Fitting a nanobody to a DUF4318 protein

A tyrosine with an accessible backbone was the most distinctive residue of this site on a DUF4318 domain-containing protein from Bacillota. It lay in a strand, next to a glutamate and close to a helix, where a loop of the starting nanobody (VHH) met it main chain to main chain.

Target sequence: MFKKSIWIPYEDSTVYPTVAKAQQAIIKYCEDNGFLYEFTADDEVVIDGIKHEIYRGYDSGSRGNYGIKCREK

Starting nanobody: EVQLVESGGGLVQPGGSLRLSCAASGFDFKYHDMSWVRQAPGKGLEWVATITFVEGPTYYVDSVKGRFTISRDNAKKSLYLQMNSLRAEDTAVYYCARLRGGSRGKYTLANILHRGQGTLVTVSS

Predicted structure:
């Protein structure tokens, strides 16, 4: 079974995302889509009751830009 | 167990100042938006102020703007409300509130996960 991943919109994609930038982007994504959220660590967030690991870094799918991804744990 | 314990209320004359404190325990304080809400005698709850956890933007109900300042100290797990230029209409029980994330109405009473027992502020001559 594959765990689901959510790529979070990240406007400053040439700038490495800090913890705060990633959390702000995830908050905006959740608010824009009507999802409830609760951060539980710098690299962990519960979205609609499902725990996710937060990845911040190089996004090979964007050809060298940085990205933010929430992966189901 | 989540606990929110307010303090610093009291009797003060119009134009005076008070500083409210809230000690938080039982949750990861630094990951939650926090609010002050109040209830005047015989009235319903009213939202007063919110401080967000990510980089700390603050928001206020219009009637307290310029007079009240919300702040937090994540290391002490504490929330504060500095109240200046107090008026009779500020008389209320003030509650510290932990907010739920993810609602567009997050500065409403519906977003409260937990609140404390309250601290009474009386503004009277």
């Amino acid at each position: 079974m594959f765990k689901k991943s959510i790529w979070i919109p990240y406007e400053d994609s040439t700038v490495y995302p800090t913890v705060a930038k990633a959390q702000q982007a995830i908050i905006k994504y959740c608010e824009d889509n009507g999802f409830l959220y609760e951060f539980t660590a710098d690299d962990e967030v519960v979205i609609d009751g499902i725990k996710h690991e937060i990845y911040r870094g190089y996004d090979s799918g964007s050809r060298g830009n940085y990205g933010i991804k929430c992966r189901e744990k | 167990e989540v606990q929110l314990v307010e303090s610093g209320g009291g009797l003060v004359q119009p134009g005076g100042s008070l500083r409210l404190s809230c000690a938080a325990s039982g949750f990861d304080f630094k990951y939650h938006d926090m609010s002050w809400v109040r209830q005047a005698p015989g009235k319903g709850l009213e939202w007063v102020a919110t401080i967000t956890f990510v980089e700390g933007p603050t928001y206020y109900v219009d009637s307290v703007k310029g007079r009240f300042t919300i702040s937090r100290d994540n290391a002490k797990k504490s929330l504060y409300l500095q109240m200046n230029s107090l008026r009779a209409e500020d008389t209320a029980v003030y509650y510290c509130a932990r907010l739920r994330g993810g609602s567009r109405g997050k500065y409403t009473l519906a977003n409260i996960l937990h609140r404390g027992q309250g601290t009474l502020v009386t503004v009277s001559s």

All structures and effects described here came from computational assessment of the interface, with nothing measured in the lab. Residues are numbered sequentially along each chain, not by an antibody scheme.

In the starting model, the nanobody's CDR1 laid Tyr31 against the target's Phe39, Thr40 and Ala41, and His32 against Glu38. CDR2 covered the target helix, with Phe53 touching Gln23 and Ile27 as well as the strand's Phe39, and with Val54 and Glu55 beside the target's Ala20. From CDR3, Gly101 hydrogen bonded to that target tyrosine, Tyr37, while Arg98 and Lys106 formed salt bridges with the target's Glu38 and Glu31, respectively. Each round made replacements in the best nanobody so far, called the template, and was judged against it.

Round 1 tried T108G, which was predicted to improve binding. Neither threonine nor glycine at this CDR3 position kept in touch with the target, and elsewhere the binder's Glu55 lost its hydrogen bond to the target's Gln24. The contacts did not explain the gain, although glycine may have let the loop settle differently. The variant became the template.

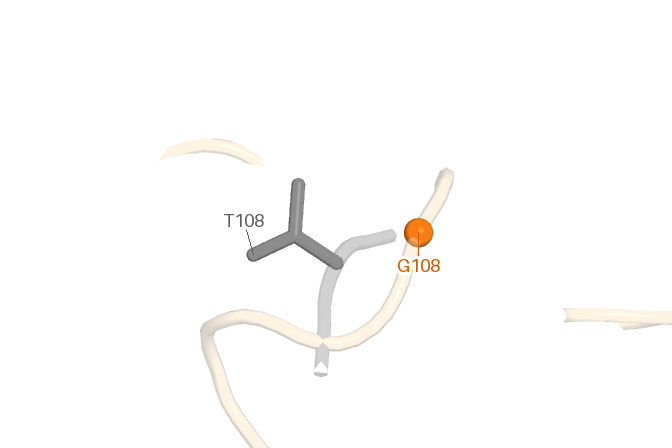
T108G, with no target residue near enough to draw; close-ups show the old side chain in gray, the new one in orange and target residues in blue. These views use one predicted model apiece and draw its polar contacts as dashes; a bond that most other predictions lack is treated as absent in the text.

In round 2, V54Q/G101E made predicted affinity much lower. The template's Val54 had rested against Ala20, Gln23, Gln24 and Ile27 of the target helix, and its Gly101 had paired with the target strand at Tyr37. With long polar side chains at both positions, the nanobody could not be placed reliably. Either replacement could have been responsible, and neither was kept.

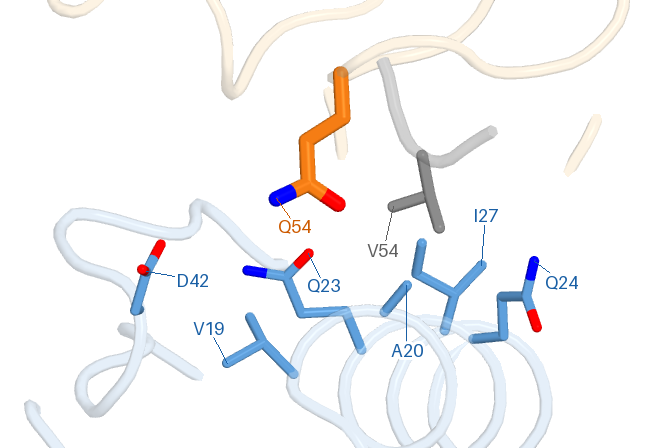
V54Q laid onto the template's pose, among target residues including Ala20, Gln23, Gln24 and Ile27.

With E55H in round 3, the modelled interface deteriorated sharply. Glu55 in CDR2 had leaned on the target's Ala20, whereas the histidine variant had no dependable binding position. That modest contact hardly accounted for so large a loss, though the negative charge or the flexibility of glutamate may have mattered. Glu55 stayed.

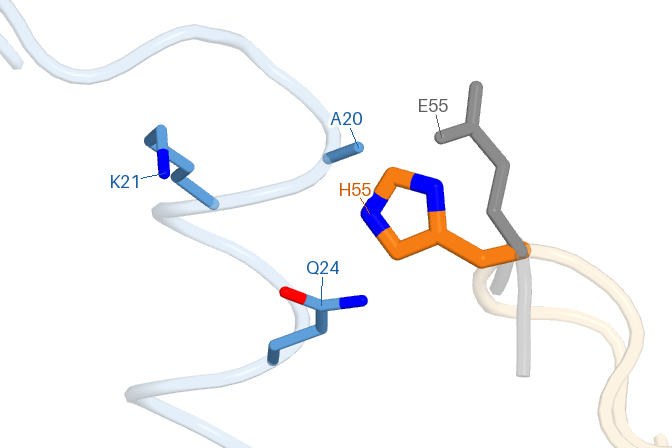
E55H overlaid on the template's pose, with the target's Ala20, Lys21 and Gln24.

Round 4 combined Y31R/R98N and was predicted to impair binding severely. Besides lying along the target strand, the binder's Tyr31 had hydrogen bonded to both the backbone and the side chain of the target's Asp42. Arg98 in CDR3 had supplied the countercharge to the target's Glu38. Removing an aromatic ring and a salt bridge together left no convincing complex, and their shares of the damage could not be separated. The template was unchanged.

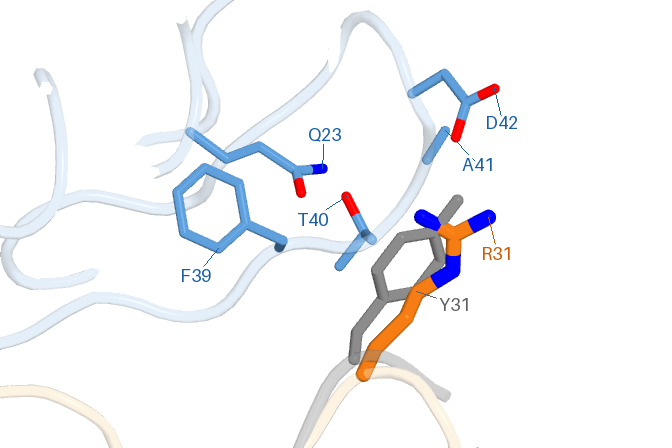
Y31R beside the target's Phe39, Thr40, Ala41 and Asp42.

G102A, in round 5, gave far lower predicted affinity. The binder's Gly102 had only grazed the target's Phe35, Leu36 and Tyr37, yet an added methyl group left the nanobody's placement uncertain. Perhaps CDR3 ran too close to the target to admit a side chain here, or needed backbone angles that glycine adopts most easily. The glycine was retained.

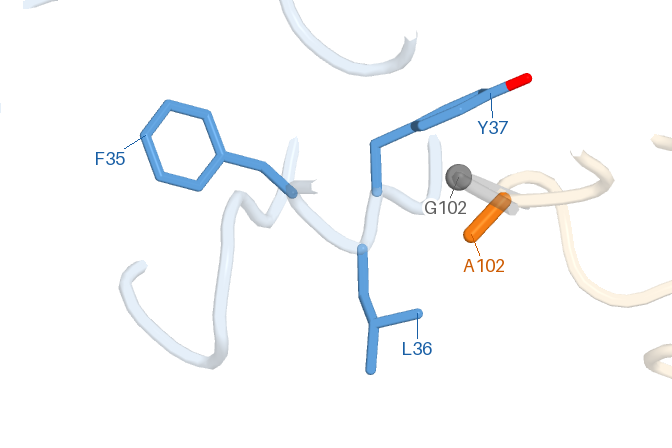
G102A next to the target's Phe35, Leu36 and Tyr37.

Round 6 introduced Y31W, and the modelled interface deteriorated greatly. Tryptophan kept this CDR1 position aromatic, but it is bulkier than tyrosine and lacks the hydroxyl. No trustworthy arrangement replaced the old contacts with the target's Phe39 through Asp42, which suggested that ring shape or hydrogen bonding mattered beyond aromatic character alone. The variant was dropped.

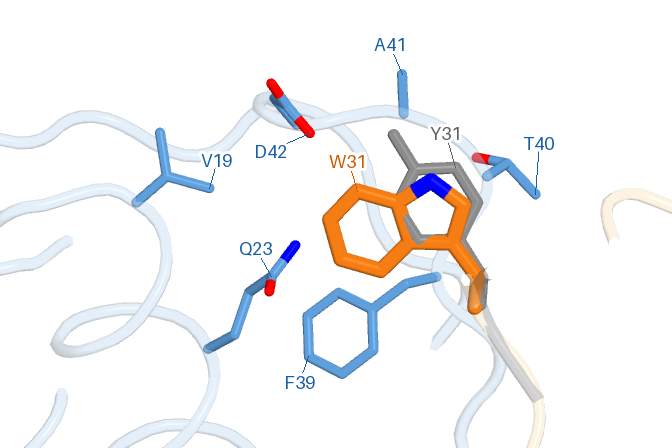
Y31W superimposed on the template's pose, near the target's Gln23, Phe39, Thr40, Ala41 and Asp42.

The replacement in round 7, V54Y, was predicted to impair binding heavily. The binder's compact valine had fitted against the target helix between Ala20 and Ile27, while the tyrosine variant found no clear way to sit. A large ring probably needed more room than the helix left for CDR2, and the template kept valine.

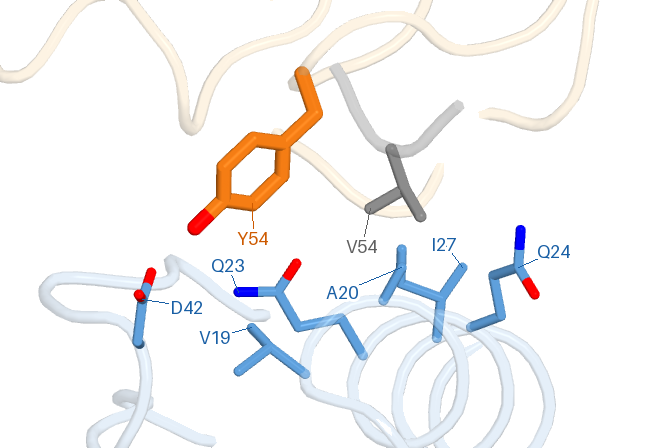
V54Y laid onto the template's pose, facing the target's Ala20, Gln23, Gln24 and Ile27.

For Y31F/G102E in round 8, predicted affinity was much lower. Phenylalanine removed the binder's Tyr31 hydroxyl, a likely partner for the target's Asp42, and glutamate put bulk and charge where CDR3 had skimmed the target. The complex could not be modelled with confidence, and the pair was discarded. Since even alanine had been costly at position 102, this result did not establish the value of the hydroxyl.

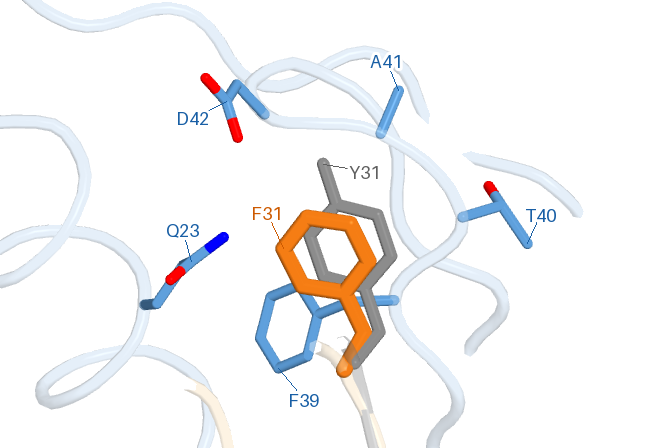
Y31F overlaid on the template's pose, with the target's Phe39, Thr40, Ala41 and Asp42.

Round 9 brought T52H/G102H, under which the modelled interface deteriorated badly. Thr52 in CDR2 had made no lasting target contact, and Gly102 in CDR3 had just brushed the target's Phe35 to Tyr37. The variant had no well-defined position and was set aside. This agreed with a need for glycine at 102, although histidine at 52 could also have disturbed its own loop.

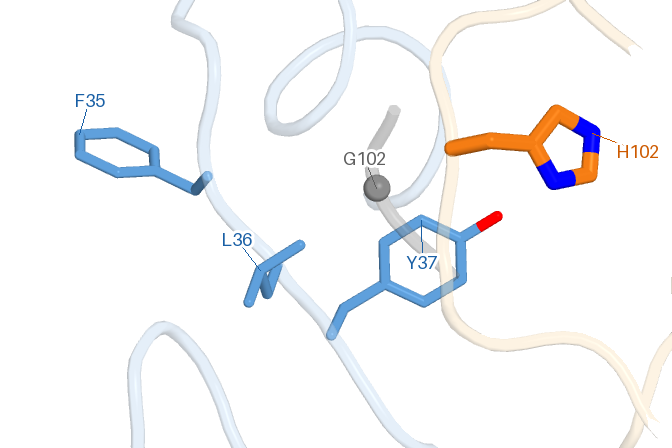
G102H superimposed on the template's pose, beside the target's Phe35, Leu36 and Tyr37.

In round 10, R100Q/S103P was predicted to improve binding greatly. Like the arginine before it, the binder's Gln100 lay against the target's Leu36, but it added a hydrogen bond to the backbone of Tyr37. The binder's Pro103 reached the target's Gly34, where serine had made no steady contact. An amide is well suited to exposed strand backbone, and proline may also have stiffened CDR3. Neither was tested alone, so the credit went to the pair, and both entered the template.

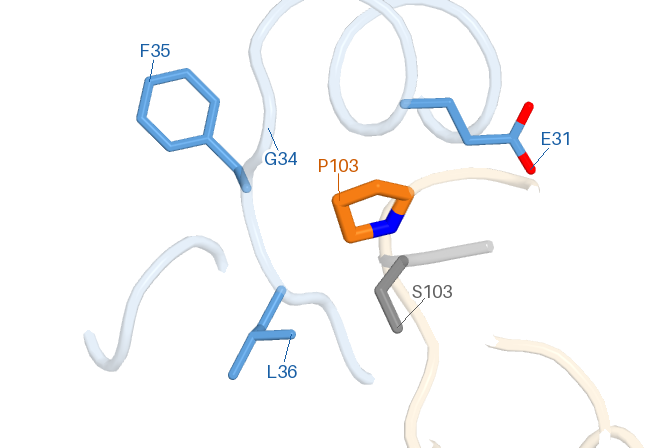
S103P with the target's Glu31, Gly34, Phe35 and Leu36.

Round 11 tested V54L, and predicted affinity fell steeply. In the current template, Val54 touched the target's Ala20 and Gln24. Leucine is also hydrophobic and only one carbon larger, yet it yielded no reliable complex. Together with the tyrosine result, this pointed to a tight limit on size or shape against the helix. Valine remained.

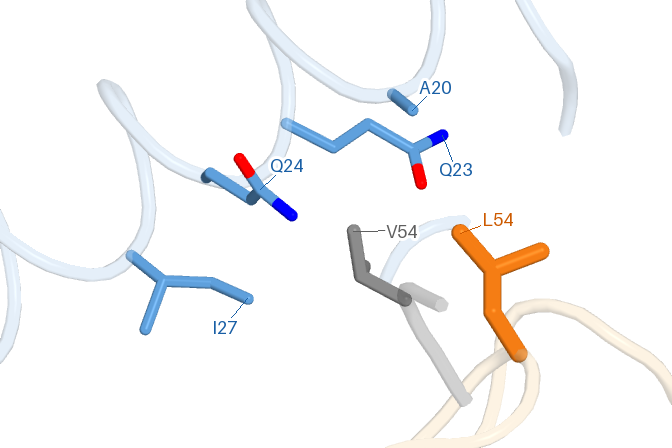
V54L facing the target's Ala20, Gln23, Gln24 and Ile27.

N111R followed in round 12 and was predicted to impair binding. This CDR3 position had no persistent contact with the target as either asparagine or arginine, so the contacts offered no explanation. The added positive charge gained no salt bridge to the target and was not carried forward.

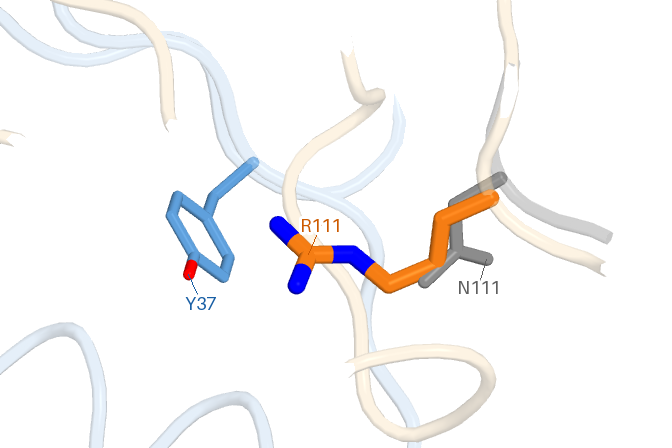
N111R with the target's Tyr37.

With P57I/R104G in round 13, the modelled interface improved. Neither position 57 in CDR2 nor position 104 in CDR3 engaged the target steadily, before or after. The binder's Gln100 also stopped resting on the target's Leu36, though it kept its hydrogen bond. The benefit may have come indirectly through loop shape, and it could not be assigned to one replacement. Both joined the template.

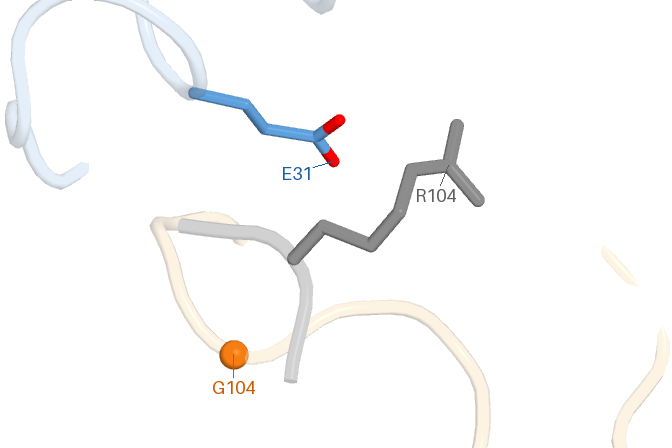
R104G with the target's Glu31.

Round 14 made the replacement G101I, and predicted affinity was far lower. The binder's Gly101 had bonded backbone to backbone with the target's Tyr37, which requires the chains to approach closely. A branched side chain may have hindered that approach or distorted the loop, as no credible binding position emerged. The template stood.

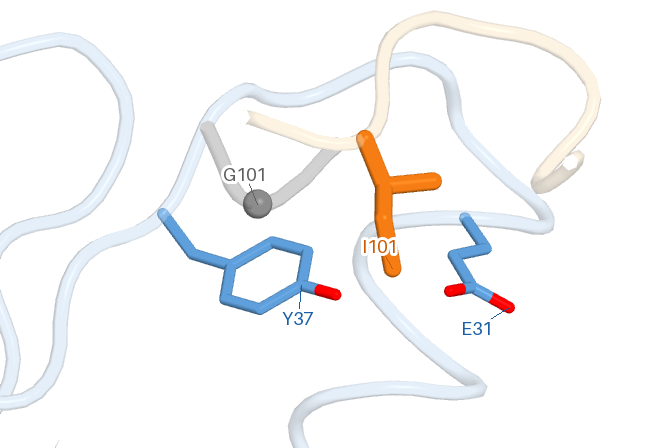
G101I near the target's Glu31 and Tyr37.

G101A, in round 15, was predicted to impair binding strongly. The binder's Ala101 preserved the backbone hydrogen bond and even added packing against the target's Tyr37. Over in CDR1, however, His32 lost the hydrogen bond it made to the target's Glu38 in the template. Even a methyl group may have strained the loop or shifted the nanobody, and the extra contact did not compensate. Glycine was kept.

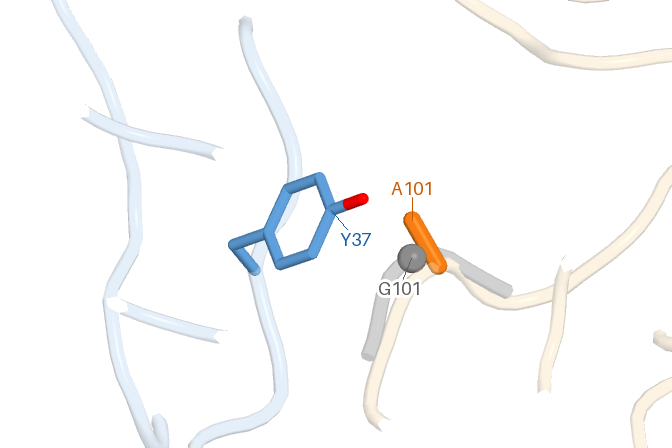
G101A beside the target's Tyr37.

Round 16 paired H32R/V54L, and the modelled interface deteriorated severely. The binder's His32 had both touched and hydrogen bonded to the target's Glu38, while its Val54 had met Ala20, Gln23 and Gln24 on the target helix. Arginine could in principle pair with glutamate, but this variant could not be positioned with any certainty and was rejected. Leucine had already been damaging alone, so the round showed only that arginine did not rescue it.

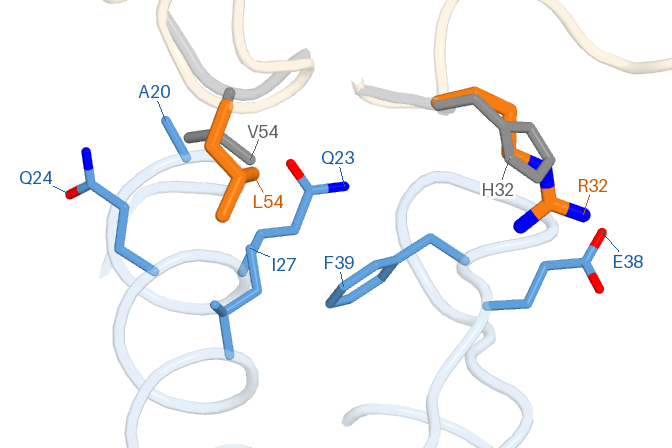
V54L and H32R laid onto the template's pose, with the target's Ala20, Gln23, Gln24, Ile27, Glu38 and Phe39.

The best design overall was the template from round 13, carrying P57I/R100Q/S103P/R104G/T108G. Its predicted affinity was much higher than that of the starting nanobody, although confidence in its modelled interface was only moderate.

Final nanobody: EVQLVESGGGLVQPGGSLRLSCAASGFDFKYHDMSWVRQAPGKGLEWVATITFVEGITYYVDSVKGRFTISRDNAKKSLYLQMNSLRAEDTAVYYCARLQGGPGGKYGLANILHRGQGTLVTVSS

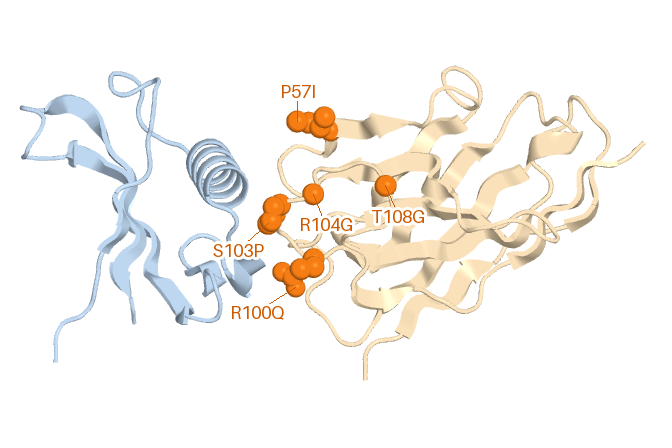
The whole final complex, with the target in pale blue, the nanobody in pale orange and the side chains that differ from the start as orange spheres.

Along the target strand, the predictions favored a binder that came close and offered hydrogen bonds to the backbone of Tyr37. In CDR3, that meant glycine at 101 and 102, flanked by the pair Gln100 and Pro103, with the proline against the target's Gly34. In CDR1 they favored tyrosine at 31, covering the target's Phe39 to Ala41 and bonding to Asp42. Against the target helix they favored a small hydrophobic valine at binder position 54 and glutamate at 55. The best model also kept the binder's aromatic Phe53 on the target's Gln23, Ile27 and Phe39, and answered the target's Glu38 with His32 and Arg98 and its Glu31 with Lys106, though none of these binder residues was tested alone.

The replacements to avoid, by these predictions, were any side chain at binder positions 101 or 102, a larger residue at 54, tryptophan at 31, histidine at 55 and, less severely, arginine at 111. The predicted gains came from leaving the close-fitting residues in place and adjusting the loops around them.